Nanobody variants against cytochrome c oxidase subunit 6B2-like

The target was a cytochrome c oxidase subunit 6B2-like protein from Syrphini.

Target sequence: MPKKKEPVEIKLGSVPKDPRFPSQNQTRYCYESYCDYFRCMKKLEVGQDQESCNYFKKAFTVMCPNDWISKWNDQREAGTFPGRI

Starting nanobody, numbered sequentially along the chain: QVQLVETGGGLVQTGGSLRLSCKASGRTDSTGAMGWFRQAPGKERDFVAKIDFMLYMTTYADSVKGRFTISRDNASNMVYLLMNNLKPEDTAVYYCAARLRGRKRGTSPSDFQYWGQGTQVTVSS

Predicted complex (target, then binder):
Amino acid sequence: MPKKKEPVEIKLGSVPKDPRFPSQNQTRYCYESYCDYFRCMKKLEVGQDQESCNYFKKAFTVMCPNDWISKWNDQREAGTFPGRI
Amino acid sequence: QVQLVETGGGLVQTGGSLRLSCKASGRTDSTGAMGWFRQAPGKERDFVAKIDFMLYMTTYADSVKGRFTISRDNASNMVYLLMNNLKPEDTAVYYCAARLRGRKRGTSPSDFQYWGQGTQVTVSS
């Protein structure tokens, strides 16, 4: 009896619902890339090249709607962003 | 309350370089961005550059892209504006400005809540 493992989807944390974009895979990839960029940037040591994180920035810039990015940026500054960063 | 103090202005020849510095003090943990504006005589304050701290994003006015670089030293609460290839039209009083976290993330002077006293930059022909 094959079952999908729950931990894989839980690992990504809460993915915000957006009724304009019902595709789970694209929404999930967009959100993961956004979170991974800021996790990467948070881990950089002083003097390290930021380019090591640019893969994630390019990914979410291409895949995410601009209004999602803007909302998430507002939430991060306000301390209300639901993702673990 | 945030206090901002600019240094580094002066007189430079066309094609020259200057680095402006802005020291932030006080409740600096409440700021989400810092930037630079400039004001020539008889004109409004124009946006030059900003850096959004938590977003690691820099934004430049079109007229300075490729010539000016904004950067931040987190440890010292310093923001710098490196100005290369200066032109006479860059002559202005340069103001450091800070935006509070959670406020509108725009490039208008009205989007910034704290201001320095200004430093004169003069670019001679």

Every structure and outcome described here was computed, and none rests on a binding measurement.

(1) Changing R to N at position 105 of the binder gave a variant that scored far below its parent, the starting design. R105, in CDR3, had formed a salt bridge with target D74 and a hydrogen bond to the backbone of target S70. The variant could not be placed reliably on the target. Asparagine is shorter and uncharged, so it probably could not replace those interactions. The parent was kept.

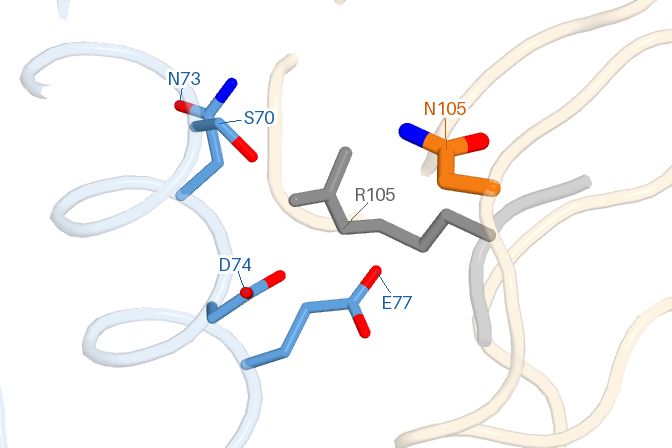
R to N at position 105 beside target S70, N73, D74 and E77, with the old side chain gray, the new one orange and target residues blue. Throughout, dashed lines are the polar contacts of just the one model drawn; the text counts only contacts that most of the models share.

(2) Three edits, G to S at position 32, R to E at position 99 and R to Y at position 101, were together computed to be strongly unfavorable. All three original residues had met target E77: G32 in CDR1 grazed it, while in CDR3, R99 formed a salt bridge with it and R101 hydrogen-bonded to its backbone. No dependable complex emerged. Replacing an attraction with a like charge at 99 was a plausible cause, although it was not tested separately.

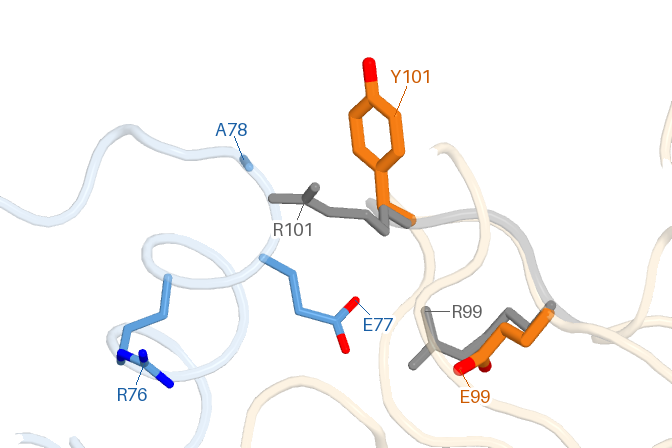
R to Y at position 101 and R to E at position 99, overlaid on the parent's pose, with target R76, E77 and A78.

(3) The variant with Y to R at position 56, R to S at position 99 and R to G at position 105 scored well below the parent. Y56, in CDR2, had rested against target F38 and M41, a nonpolar patch suited to an aromatic ring. The edits put a charge there and removed the arginines that paired with target E77 and D74. Any of these changes might explain why the variant's position on the target was unresolved.

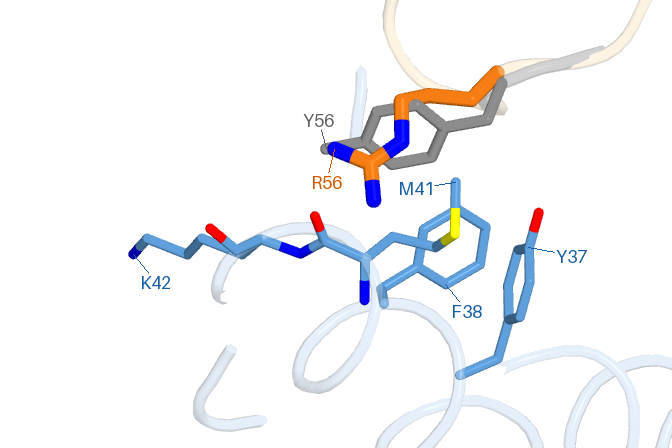
Y to R at position 56, overlaid on the parent's pose, with target Y37, F38, M41 and K42.

(4) Combining G to D at position 32, L to W at position 55 and Y to E at position 56 was computed to be highly unfavorable. L55, in CDR2, had lain against target N73, and the variant had no trustworthy binding geometry. Tryptophan may have been too bulky there. The new acids also looked poorly matched, one near target E77 and the other facing the nonpolar F38 and M41, but the effects could not be separated.

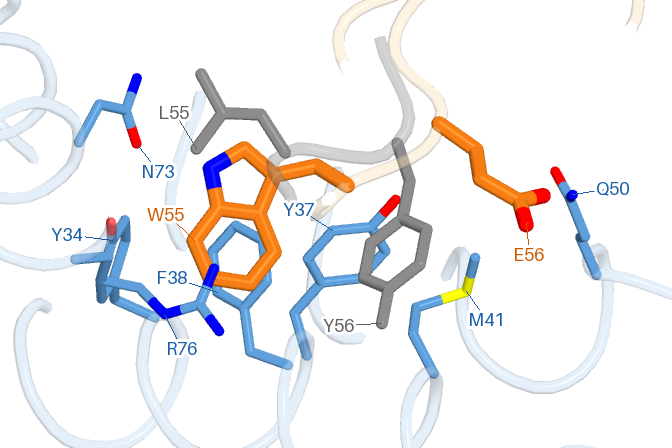
L to W at position 55 and Y to E at position 56, overlaid on the parent's pose, with target residues including F38, M41 and N73.

(5) With D to N at position 52, Y to L at position 56 and R to K at position 99, the design scored far below the parent. D52, in CDR2, had sat close to the like charge of target E77, so neutralizing it might have been expected to help. Leucine kept 56 nonpolar and lysine kept 99 positive, yet the docking was uncertain. The shape of the tyrosine ring or arginine's branched tip may have mattered, and the effect of N52 itself remained unknown.

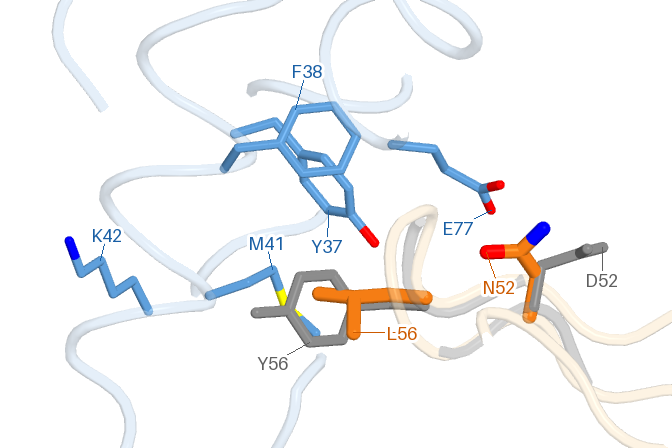
Y to L at position 56 and D to N at position 52, overlaid on the parent's pose, with target residues including F38, M41 and E77.

(6) A single edit, L to Q at position 55, scored above the parent. Glutamine preserved leucine's contact with target N73 and added a hydrogen bond to target E77. The neighboring binder residue M54 also came to lie against target R76 and E77. A flexible chain ending in an amide probably suited this polar stretch of helix better than a purely hydrocarbon one. This variant became the parent.

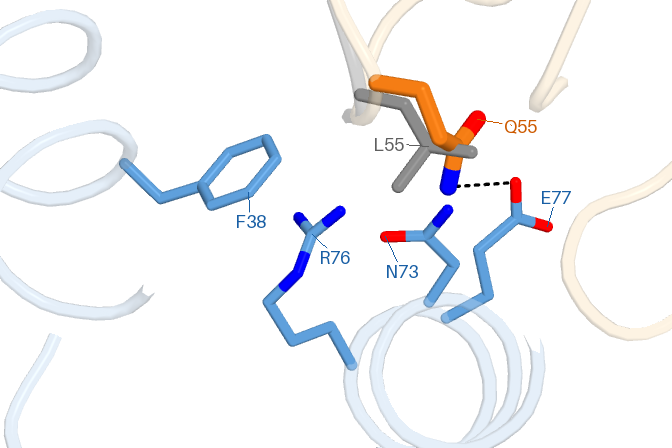
L to Q at position 55, with target F38, N73, R76 and E77.

(7) G to R at position 102, in CDR3, was computed to be strongly unfavorable. The arginine kept glycine's backbone hydrogen bond to target E77, lay against target A78 and hydrogen-bonded to that residue's backbone. Elsewhere, binder R105 gained a hydrogen bond to target S70, while binder M54 lost its packing against target R76. These mostly added contacts did not explain so large a drop. The parent, with Q55 and G102, was retained.

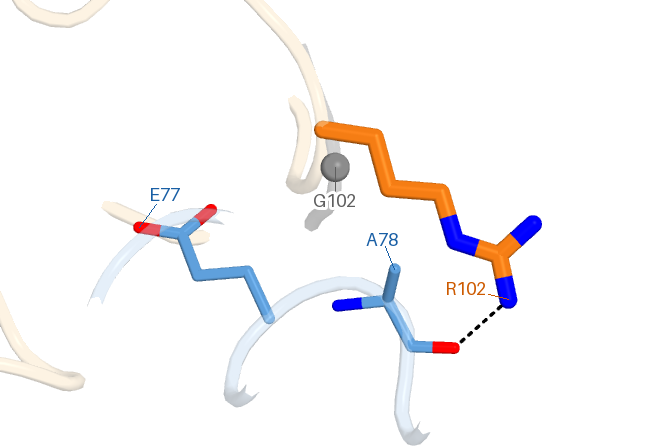
G to R at position 102, with target E77 and A78.

(8) The next variant carried Q to I at position 55, Y to H at position 56 and R to Y at position 105, and it scored far below the parent. No reliable arrangement of the two proteins was found. Isoleucine could not supply Q55's hydrogen bond to target E77, and histidine offered target F38 and M41 a smaller, more polar ring. Tyrosine lacked the charge of R105, which in this parent paired with target D74 while also contacting S70 and N73. Each change could have contributed.

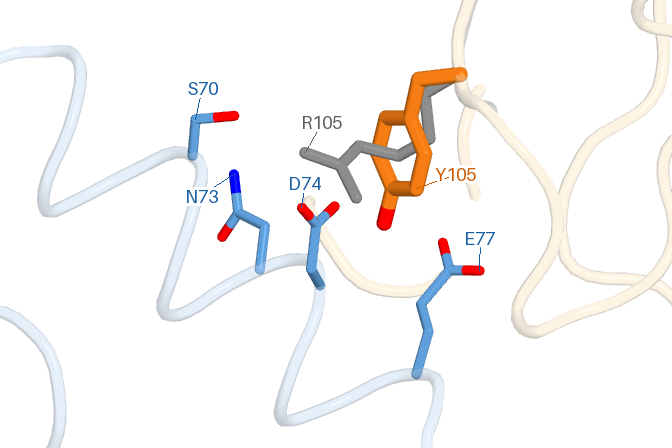
R to Y at position 105, overlaid on the parent's pose, with target S70, N73, D74 and E77.

(9) Y to N at position 56, R to L at position 99 and G to L at position 102 were jointly computed to be very unfavorable. The edits removed the ring from target F38 and M41 and the positive partner from target E77, and the complex was left poorly defined. Like the earlier arginine, leucine at 102 may have restricted a loop that relied on glycine's flexibility, though this variant could not establish that.

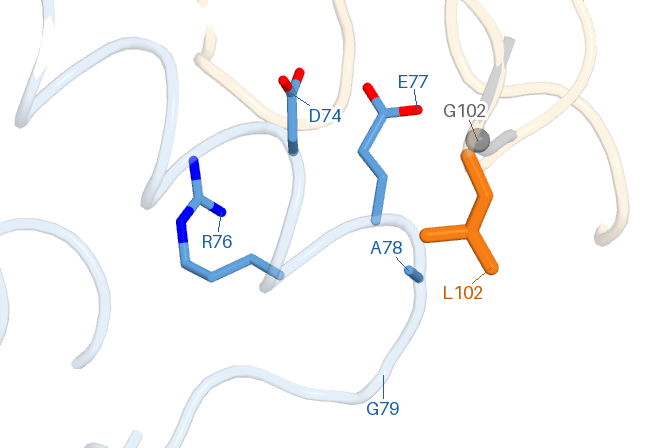
G to L at position 102, overlaid on the parent's pose, with target residues including R76, E77 and A78.

(10) A variant with G to N at position 32, Q to Y at position 55 and Y to W at position 56 scored much below the parent. Its placement was too uncertain to assign new contacts. Tryptophan kept an aromatic side chain for target F38 and M41, but enlarging two adjacent residues may have crowded the interface. The loss of Q55's amide, or the added side chain near target E77 at 32, could also have been responsible.

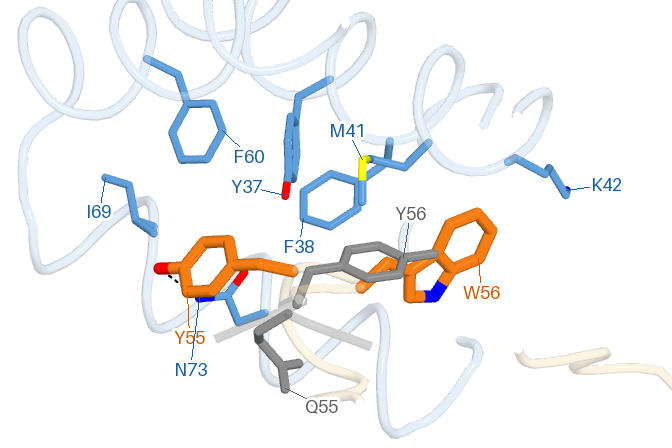
Q to Y at position 55 and Y to W at position 56, with target residues including F38, M41 and N73.

(11) On its own, R to Q at position 105 was computed to be strongly unfavorable. Arginine's contacts with target S70, N73 and D74 gave way to an unresolved interface. Glutamine is longer than the asparagine tried earlier and can also donate hydrogen bonds, but it fared poorly too. Both results suggested that the site needed arginine's charge, its reach or both.

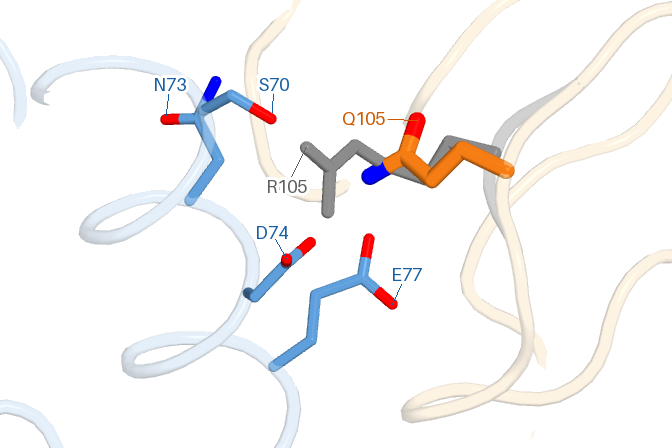
R to Q at position 105, overlaid on the parent's pose, with target S70, N73, D74 and E77.

(12) Changing only Q to H at position 55 produced a design that scored far below the parent. Glutamine had touched target N73 and hydrogen-bonded to target E77, whereas the histidine variant had no credible docked position. Polarity alone was apparently not enough. Since the nonpolar leucine had been accommodated in the starting design, the rigid shape of the ring seemed a likelier problem than hydrogen-bonding ability.

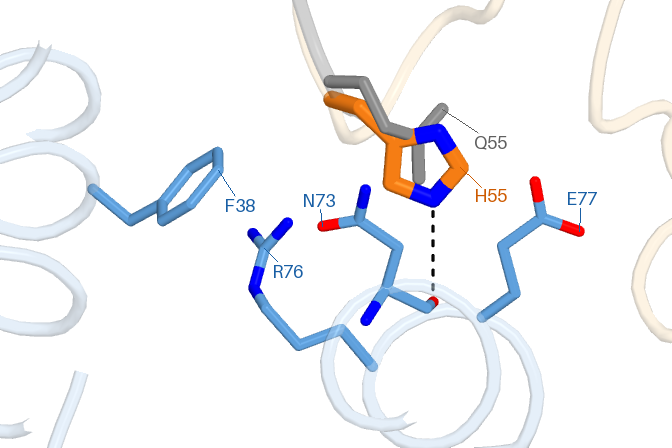
Q to H at position 55, with target F38, N73, R76 and E77.

(13) Y to H at position 56, R to G at position 99 and R to K at position 105 made up a set computed to be highly unfavorable. The model could not settle on an interface. Lysine preserved a positive charge for target D74, but the variant also gave up the salt bridge to target E77 and the tyrosine against target F38 and M41. Whether lysine alone could serve at 105 therefore stayed open.

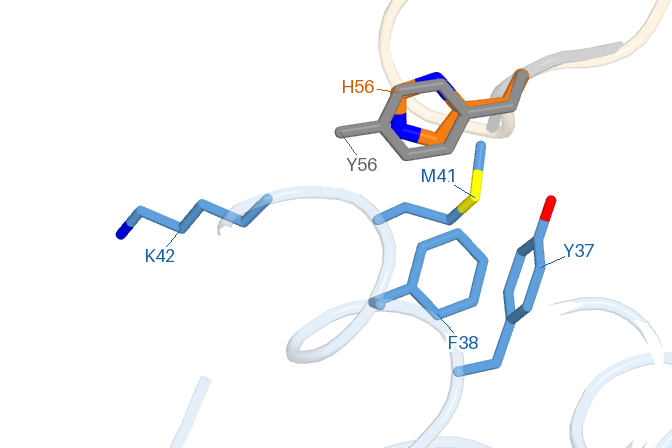
Y to H at position 56, overlaid on the parent's pose, with target Y37, F38, M41 and K42.

(14) The variant with M to A at position 54, in CDR2, scored far below the parent. M54 had made a backbone hydrogen bond to target R76 and lain against R76 and E77. Alanine has the same backbone groups, yet the variant could not be docked with confidence. The long methionine side chain thus appeared to matter, perhaps by covering the hydrocarbon portions of those charged target residues.

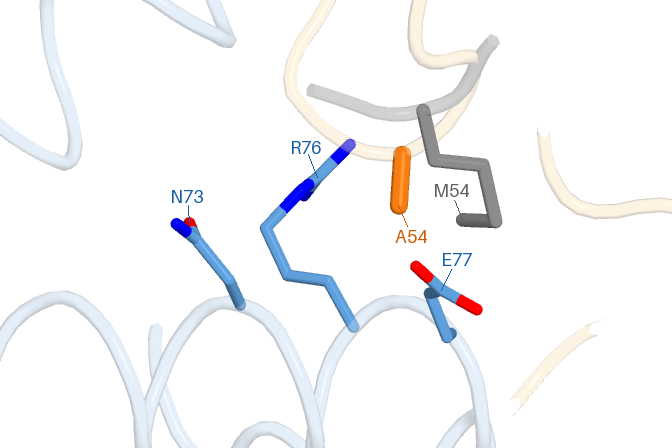
M to A at position 54, with target N73, R76 and E77.

(15) Taken together, G to S at position 32, Y to Q at position 56 and R to N at position 99 were computed to be very unfavorable. Serine was a small addition near target E77. The two amides, however, replaced the ring against target F38 and M41 and the charge paired with E77, which may explain why no well-defined complex was obtained. The design with Q55 remained the parent.

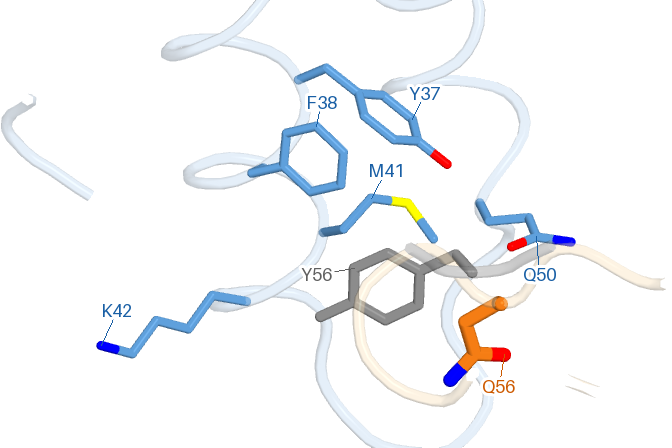
Y to Q at position 56, overlaid on the parent's pose, with target Y37, F38, M41, K42 and Q50.

(16) The variant with T to I at position 31, G to L at position 32 and R to K at position 101 scored above the parent. Position 31, in CDR1, had no consistent target contact before or after. L32 lay against target E77, which glycine had only grazed, and K101 rested on target A78 in place of arginine's hydrogen bond to the E77 backbone. Binder G102 lost its backbone hydrogen bond to E77, while binder R105 gained a hydrogen bond to target S70 and both packing and a salt bridge with E77. Closer enclosure of E77 may have outweighed the lost bonds, but no single edit could be credited. All three were carried forward.

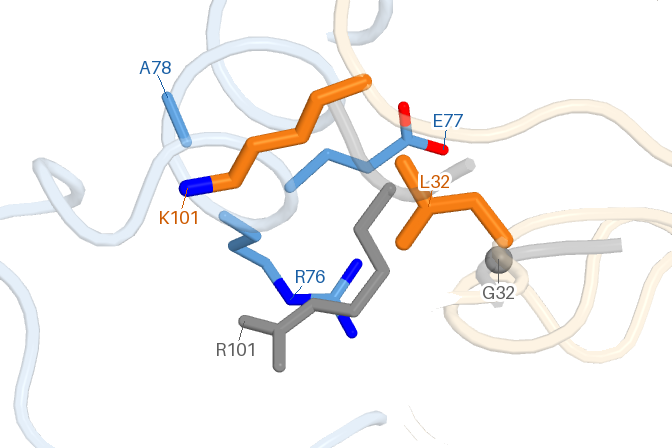
R to K at position 101 and G to L at position 32, with target R76, E77 and A78.

Variant 16 was the best design overall, differing from the start by I31, L32, Q55 and K101. It scored far above the starting nanobody, although its interface was predicted with only moderate confidence.

Final sequence: QVQLVETGGGLVQTGGSLRLSCKASGRTDSILAMGWFRQAPGKERDFVAKIDFMQYMTTYADSVKGRFTISRDNASNMVYLLMNNLKPEDTAVYYCAARLKGRKRGTSPSDFQYWGQGTQVTVSS

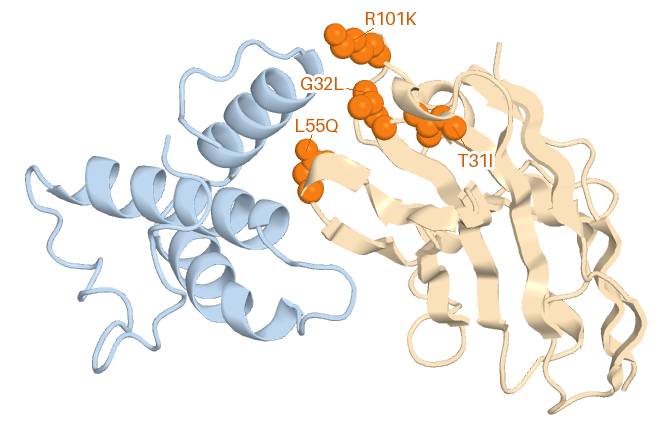
The final complex, with the target pale blue, the binder pale orange and side chains that differ from the start as orange spheres.

The predictions favored a binder that surrounded target E77, engaged the helical surface from S70 to A78 and covered the nonpolar patch at F38 and M41. Single edits gave the clearest support to arginine at binder position 105, reaching target S70 and D74; methionine at 54, against target R76 and E77; and glutamine at 55, touching target N73 and hydrogen-bonding to E77. Tyrosine at 56, for the nonpolar patch, and arginine at 99, for the charge of E77, also appeared preferred, though neither was changed alone. Leucine at 32 and lysine at 101 were favored as a set with isoleucine at 31.

The predictions argued against neutral amides at 105, alanine at 54, histidine at 55 and arginine at 102, where glycine was the safer choice. With less certainty, they discouraged larger rings at 55, charged or smaller polar residues at 56 and additional acids near target E77, although the existing binder D52 was tolerated there.